The starting design was a 76-residue helical minibinder against a CMP/dCMP-type deaminase domain-containing protein from Pseudomonadota. All structures and effects on binding described here came from structure prediction, not laboratory measurement.

Target sequence: MKWHYRFMELAKLVATWSKDTSTKTGAVIVGPDKEIRATGYNGFVRGVDDDVFERFERPTKYDFFEHAERNAVYNACLCGTCVKGCVLYATHFPCTDCTRAIIQSGIKLVVTNPLVIDKNTPHNTWRDRITYSEQMLKEAGVELMILPPQE

Starting binder sequence: GKITAQDLAKKMPKLLKKVAKEVNEKKDLSREEKKEILKDFFEENSKNYSEEEKEIIEDNVDYYVDYVEGWVKMLR

Predicted structure:
Amino acid sequence: MKWHYRFMELAKLVATWSKDTSTKTGAVIVGPDKEIRATGYNGFVRGVDDDVFERFERPTKYDFFEHAERNAVYNACLCGTCVKGCVLYATHFPCTDCTRAIIQSGIKLVVTNPLVIDKNTPHNTWRDRITYSEQMLKEAGVELMILPPQE
Amino acid sequence: GKITAQDLAKKMPKLLKKVAKEVNEKKDLSREEKKEILKDFFEENSKNYSEEEKEIIEDNVDYYVDYVEGWVKMLR
């Protein structure tokens, strides 16, 4: 129990490394003996110039930024580190793209926080989109845990 | 500054844990049934919240149900 909060705090620390001016996200992949296997934060992919101001503006930003969860999985891949059976801690609820990567990499448990929904977003179907992530995780046998606030 | 649903959740871990205990005891509840239990607890404690806080709670029931489900998993 206390380890879930420890690794979530680590994911939050990793998130601070992001250059994203609006939403900084972080992820940590942990093995069964509590060993850290990979980390990731959202940002430009390796080698792509992230000092070009126009690339931080919407909608161009969506084409250049990679998500923290996928970065963590690919960082493990880059190092030849297996993540099958690991736990992924994510500061933000995974989108469907990241959920597919989580499943295909063999991660067994995702520990995260609820999606923050901006009530100013009109005609929002965010709950339906999160339902797809939740449904894929359930069907694939990947457990999802929303980490409650500490007292 | 304006309070967010996330900020308010940090002030309510005891309430959310109480809701989770009831949800866990009743077993096999639908998400809608969990929402109703959560709403009942908020109504019972409504004097503890400002009108702004009450509106945030009402607008973000799904957000708080997600936390309740997290507590249920921790109880098992």

Helix 3 supplied most of the interface. Its Y63, D66 and Y67 gathered around target P114, with Y67 also lying along target I146 to P149. Binder W71 and M74 met target P148, K73 hydrogen-bonded to the backbone of target L144, and D59 and D66 formed salt bridges with target K119 and R127, respectively. From helix 1, P13 and L16 touched the target's C-terminal tail. Like charges met in two places: binder R31 near target R127, and binder D66 near target E134.

Each design was compared with its parent sequence, the best one up to that point.

## Design 1: W71F

Engineered into the starting sequence, the W71F mutation loosened predicted binding and was set aside. The tryptophan in helix 3 had rested against target P148. With phenylalanine the binder could not be placed reliably, so a loss of ring surface against the proline is only a possible explanation.

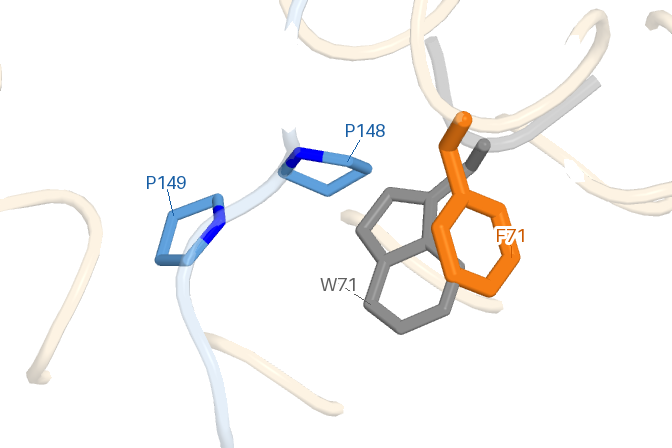
W71F laid onto the earlier pose, with the old side chain gray, the new one orange, and target P148 and P149 blue. In every panel, a dashed line is a polar contact in that particular model; a bond that most other predictions lack is treated as absent in the text.

## Design 2: P13A

With P13A, predicted affinity went up, and the mutation was carried forward. Proline in helix 1 had touched only target E151, whereas alanine reached P149, Q150 and E151. Binder A9 also met target P149, Y63 reached target V116, and Q6 hydrogen-bonded to the backbone of target T91. Replacing a helix-distorting proline may have let helix 1 settle against the tail.

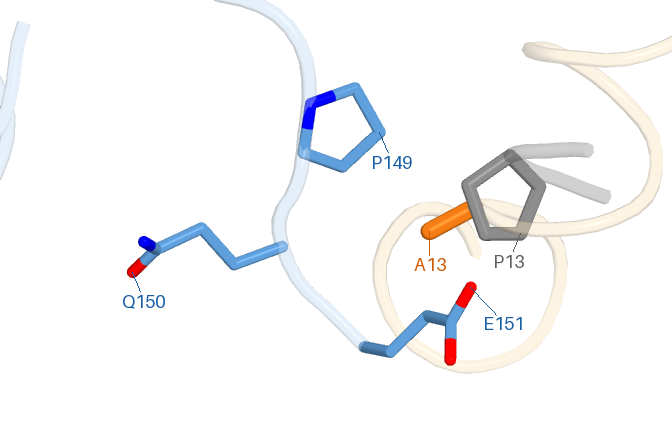
P13A beside target P149, Q150 and E151.

## Design 3: A13V+Y67H

The binder with A13V+Y67H was predicted to fall far short of the parent sequence. It had no dependable pose. In the parent, Y67 had hydrogen-bonded to target N113 and covered P114, I146, L147 and P149. Histidine may be too small and polar for that patch, and valine suits helices less well than alanine, but the two effects were not separated.

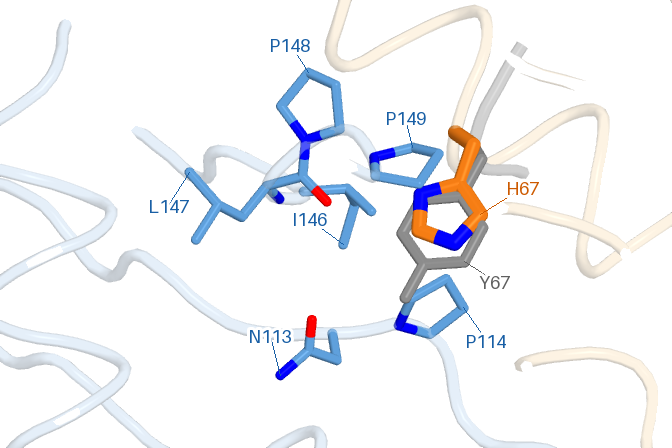
Y67H among target N113, P114 and I146 to P149.

## Design 4: A9M+Y63F

The A9M+Y63F variant was expected to bind much less tightly than the parent sequence. Binder A9 had sat against target P149, and Y63 against target P114, L115 and V116; the variant's placement was uncertain. Methionine could have crowded helix 1 against the tail, or the tyrosine hydroxyl could have mattered.

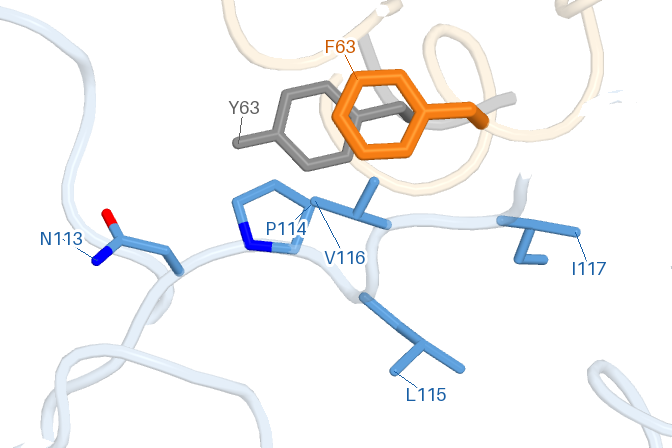
Y63F beside the target stretch from N113 to I117.

## Design 5: Y67M

The Y67M variant probably bound far more weakly, according to the prediction. No clear binding arrangement replaced the tyrosine's hydrogen bond to target N113 and its broad nonpolar contacts. This single mutation suggested that hydrophobicity alone was insufficient here, and that a flat ring better spanned the space between target P114 and the tail.

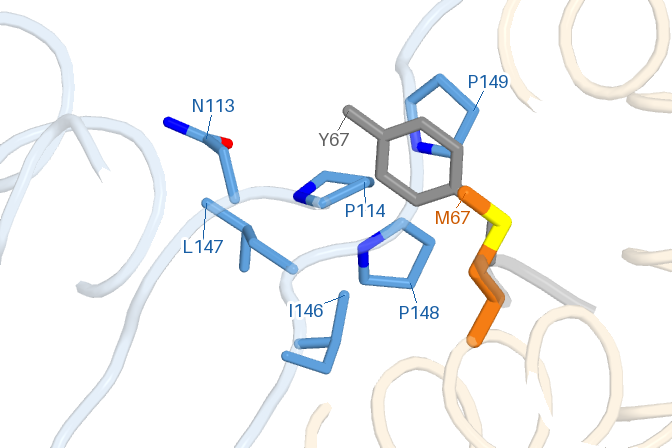
Y67M with target N113, P114 and I146 to P149.

## Design 6: F42L+D66R

Introduced into the parent sequence, F42L+D66R tightened predicted binding, and both mutations were kept alongside P13A. Binder position 66 stayed against target P114 but exchanged its salt bridge to R127 for one to E134. Binder R31 also paired with target E134, D62 took over target R127, and A5 met target V116, although the Q6 hydrogen bond disappeared.

Position 42 in helix 2 made no consistent target contact with either side chain. Better charge matching was the likelier explanation, though this pair could not establish it.

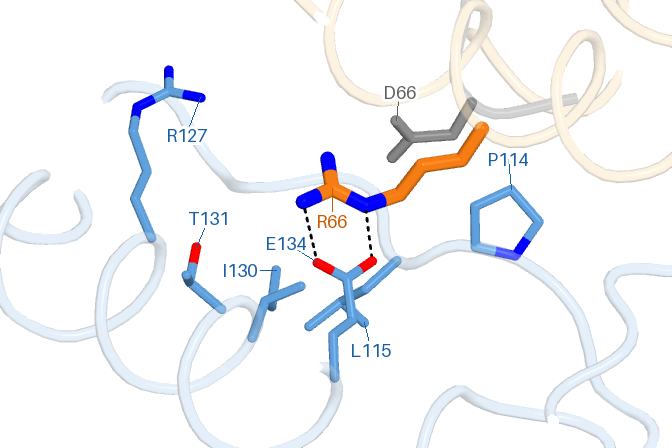
D66R with nearby target residues, including P114, R127 and E134.

## Design 7: A13E

For A13E, computed affinity dropped sharply. Alanine had fitted against target P149 and E151, and the glutamate variant gave no trustworthy pose. A longer, negatively charged side chain plausibly crowded this spot or repelled the acidic end of the target.

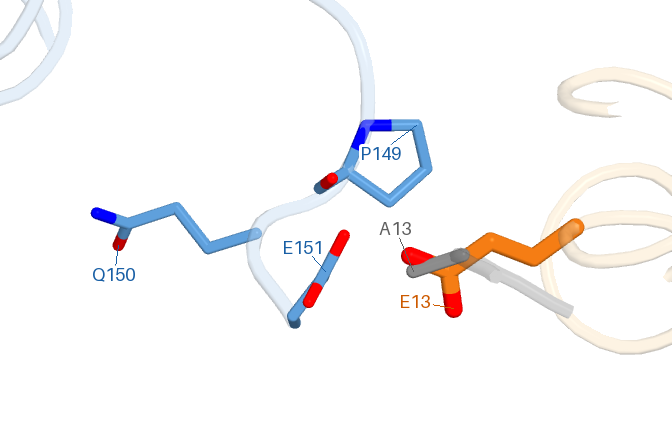
A13E next to target P149, Q150 and E151.

## Design 8: W71L

The binder with W71L badly underperformed the parent sequence in the prediction. Tryptophan had covered target P148, while the leucine variant could not be positioned with confidence. Aromatic faces stack well on proline rings, which a branched aliphatic side chain may have been unable to imitate.

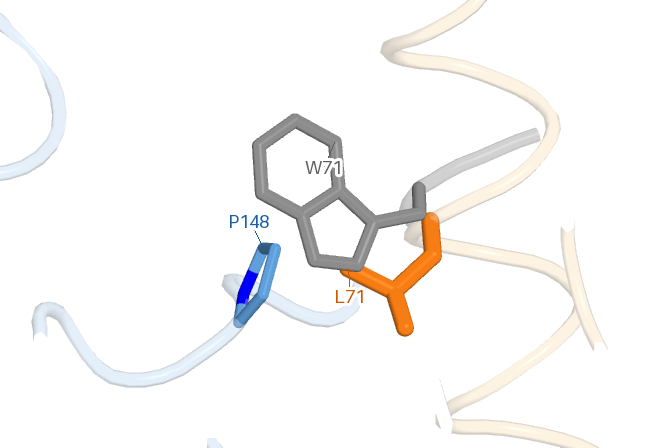
W71L beside target P148.

## Design 9: R31N

The R31N variant was expected to bind less tightly than the parent sequence. Arginine had reached from helix 2 to form a salt bridge with target E134. The shorter, neutral asparagine only grazed target R127, and binder A5 lost target V116. The result was consistent with a useful role for positive charge near E134.

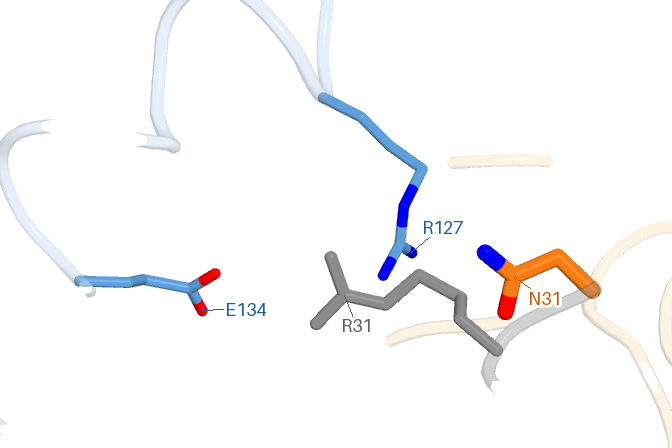
R31N with target R127 and E134.

## Design 10: D62Q+G70I

As modelled, the D62Q+G70I variant probably bound much more weakly. Both mutations lay in helix 3, and no reliable complex emerged. Glutamine removed the charge that had paired with target R127, while isoleucine added bulk where glycine had just brushed target I146. Either could have been responsible.

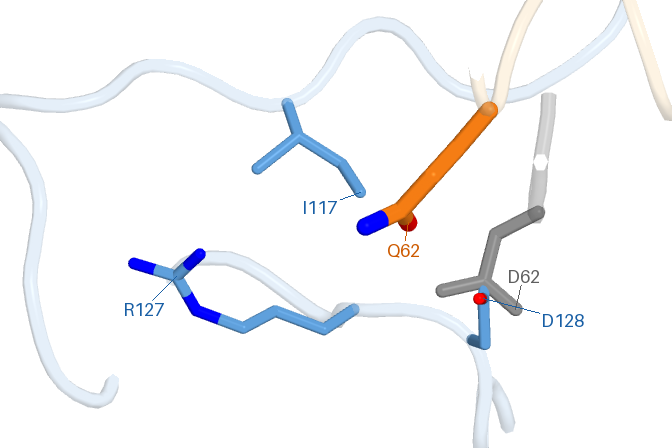
D62Q near target I117, R127 and D128.

## Design 11: G70L

Placed alone in the parent sequence, G70L greatly loosened predicted binding. Glycine's faint contact with target I146 might have looked like a gap to fill, yet leucine left the binder without a convincing pose. Helix 3 probably passed too close to the target there to admit a large side chain.

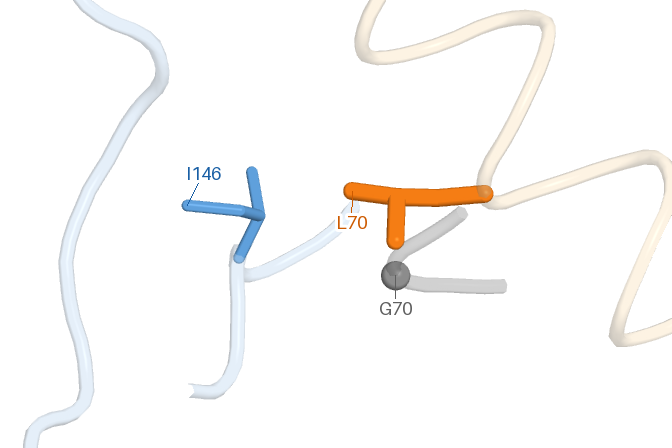
G70L beside target I146.

## Design 12: Y67L+M74T

With Y67L+M74T, predicted affinity fell steeply. Binder Y67 had spanned target P114 and I146 to P149, and M74 had touched target M1 and P148. The new contacts could not be determined. Losing the ring fitted the earlier Y67M result, although the shorter, more polar threonine may have contributed.

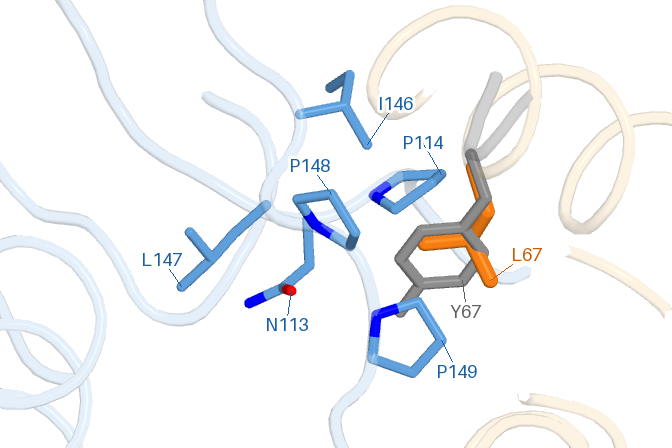
Y67L among target N113, P114 and I146 to P149.

## Design 13: W71F

The binder with W71F, now on the P13A+F42L+D66R background, was predicted to outbind the parent sequence, and the mutation was retained. Phenylalanine touched target P149 as well as the P148 that tryptophan had covered. Binder K73 traded its backbone hydrogen bond for packing against target L144 and M145.

The same mutation had lowered predicted affinity in the starting design. The intervening mutations may have seated the binder so that a smaller ring fitted better, a reason to retest substitutions after an interface changes.

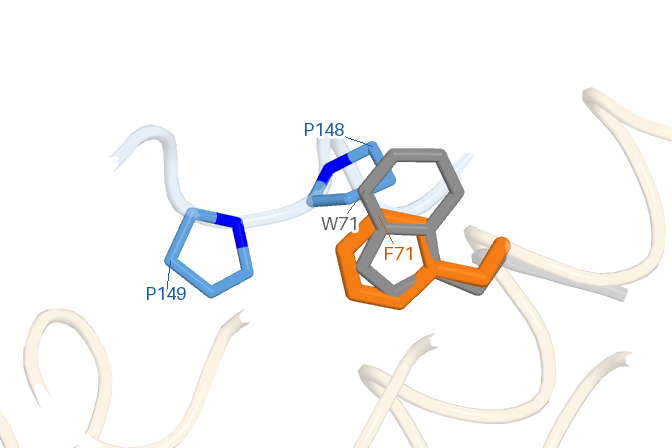
W71F against target P148 and P149.

## Design 14: A9D

The A9D variant was expected to bind far less tightly than the parent sequence. Alanine in helix 1 had presented a methyl group to target P149, and the variant had no well-defined placement. Pressing aspartate against proline would probably strip water from its charge without supplying a partner.

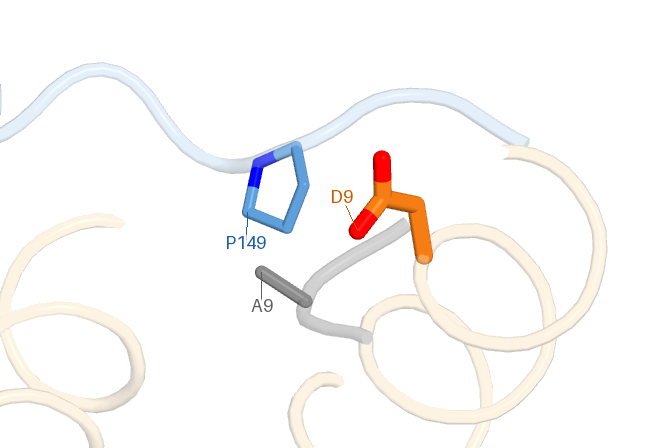
A9D laid onto the earlier pose, beside target P149.

## Design 15: Y67V+F71M

The Y67V+F71M variant probably bound much more weakly, going by the prediction. The two rings had together covered target P114 and I146 to P149, and without them no credible pose was found. Their individual costs were unresolved, but the result agreed with earlier aliphatic replacements at both positions.

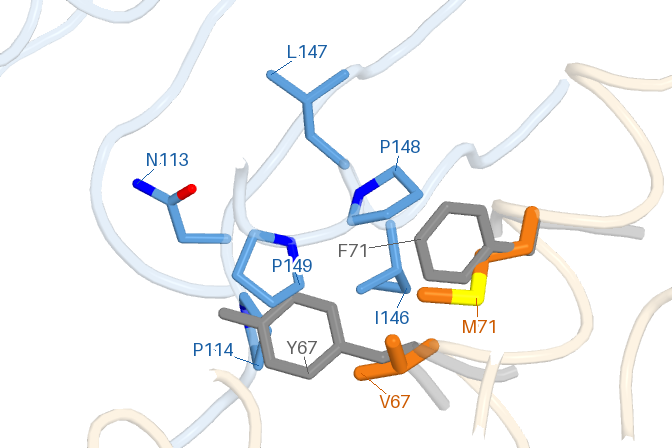
Y67V+F71M with target N113, P114 and I146 to P149.

## Design 16: K14R+Y67M

Built into the parent sequence, K14R+Y67M severely weakened predicted binding. Methionine kept target P114 and P149 but lost I146, L147 and P148, and binder Y63 lost target L115. In helix 1, arginine only skimmed target E151, where lysine had packed, while binder K17 gained a salt bridge to it. Given the earlier result for Y67M alone, reduced coverage at position 67 was the likely main cost.

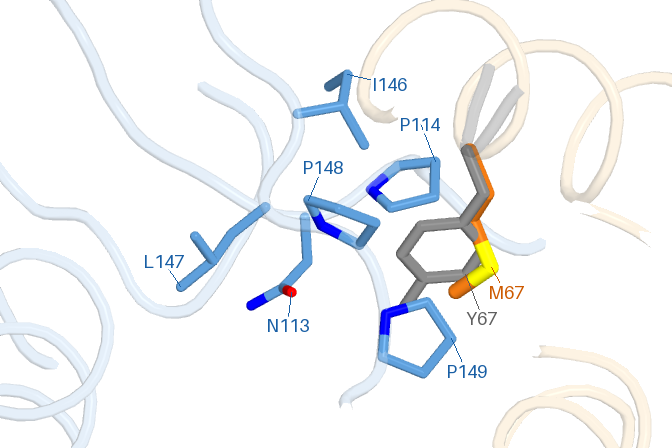
Y67M beside target N113, P114 and I146 to P149.

## Design 17: G70F

For G70F, modelled affinity was far lower. Glycine had made only glancing contact with target I146 and P148, and the phenylalanine variant could not be seated reliably. As with leucine, added bulk probably obstructed the close approach of helix 3.

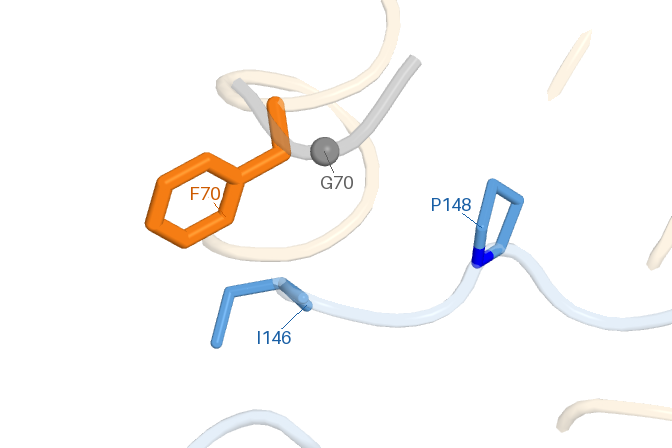
G70F near target I146 and P148.

## Design 18: R66D

The binder with the R66D reversion was predicted to underperform the parent sequence by a wide margin, so arginine stayed. Aspartate still touched target P114, but binder positions 31 and 66 both lost their salt bridges to target E134, and R31 again sat near target R127. Because binder L42 remained, this design isolated the value of R66 in this background.

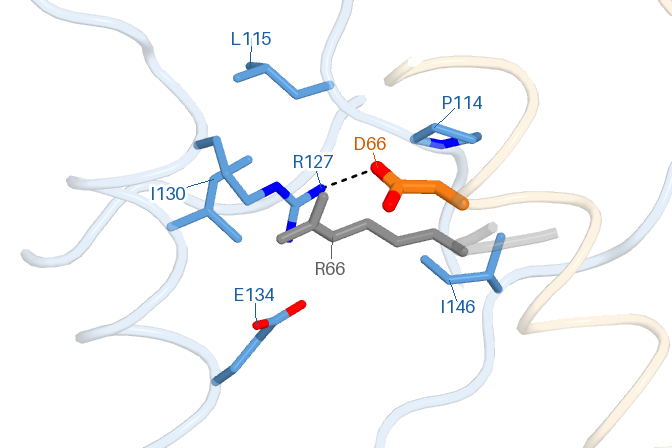
R66D with surrounding target residues, including P114, R127 and E134.

## The resulting binder and the target's preferences

The best sequence was design 13, carrying P13A+F42L+D66R+W71F. Its predicted binding was far better than that of the starting design, and its interface was modelled with moderate confidence.

Final binder sequence: GKITAQDLAKKMAKLLKKVAKEVNEKKDLSREEKKEILKDFLEENSKNYSEEEKEIIEDNVDYYVRYVEGFVKMLR

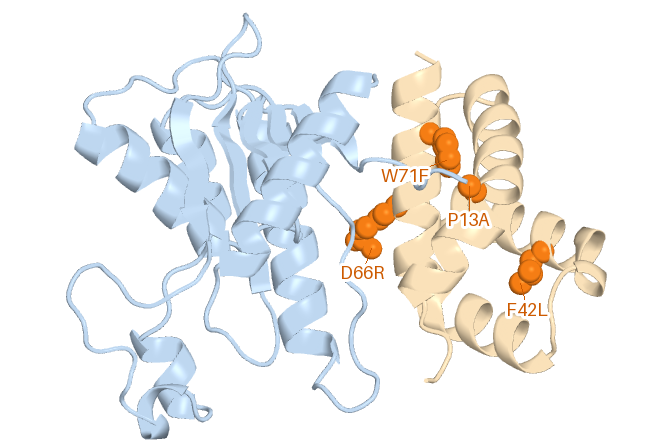
The final complex, with the target pale blue, the binder pale orange, and side chains that differ from the start as orange spheres.

The predictions favored aromatic side chains on helix 3 against the target's proline-rich surface: Y67 across P114 and I146 to P149, and F71 on P148 and P149. Phenylalanine surpassed tryptophan only in the later background. Binder Y63 covered target P114 to V116, K73 lay on target L144 and M145, and M74 met target M1 and P148, although none of these three was mutated alone.

Around that core, the predictions favored matched charges, with binder R31 and R66 facing target E134. Binder D62 and D59 paired with target R127 and K119, but their separate contributions, like that of L42, were untested. Small residues were preferred at binder A9, A13 and G70. The changes to avoid, on this computed evidence, were aliphatic replacements at 67 or 71, bulk at 70, loss of the positive charge at 31, and acidic side chains at 9, 13 or 66.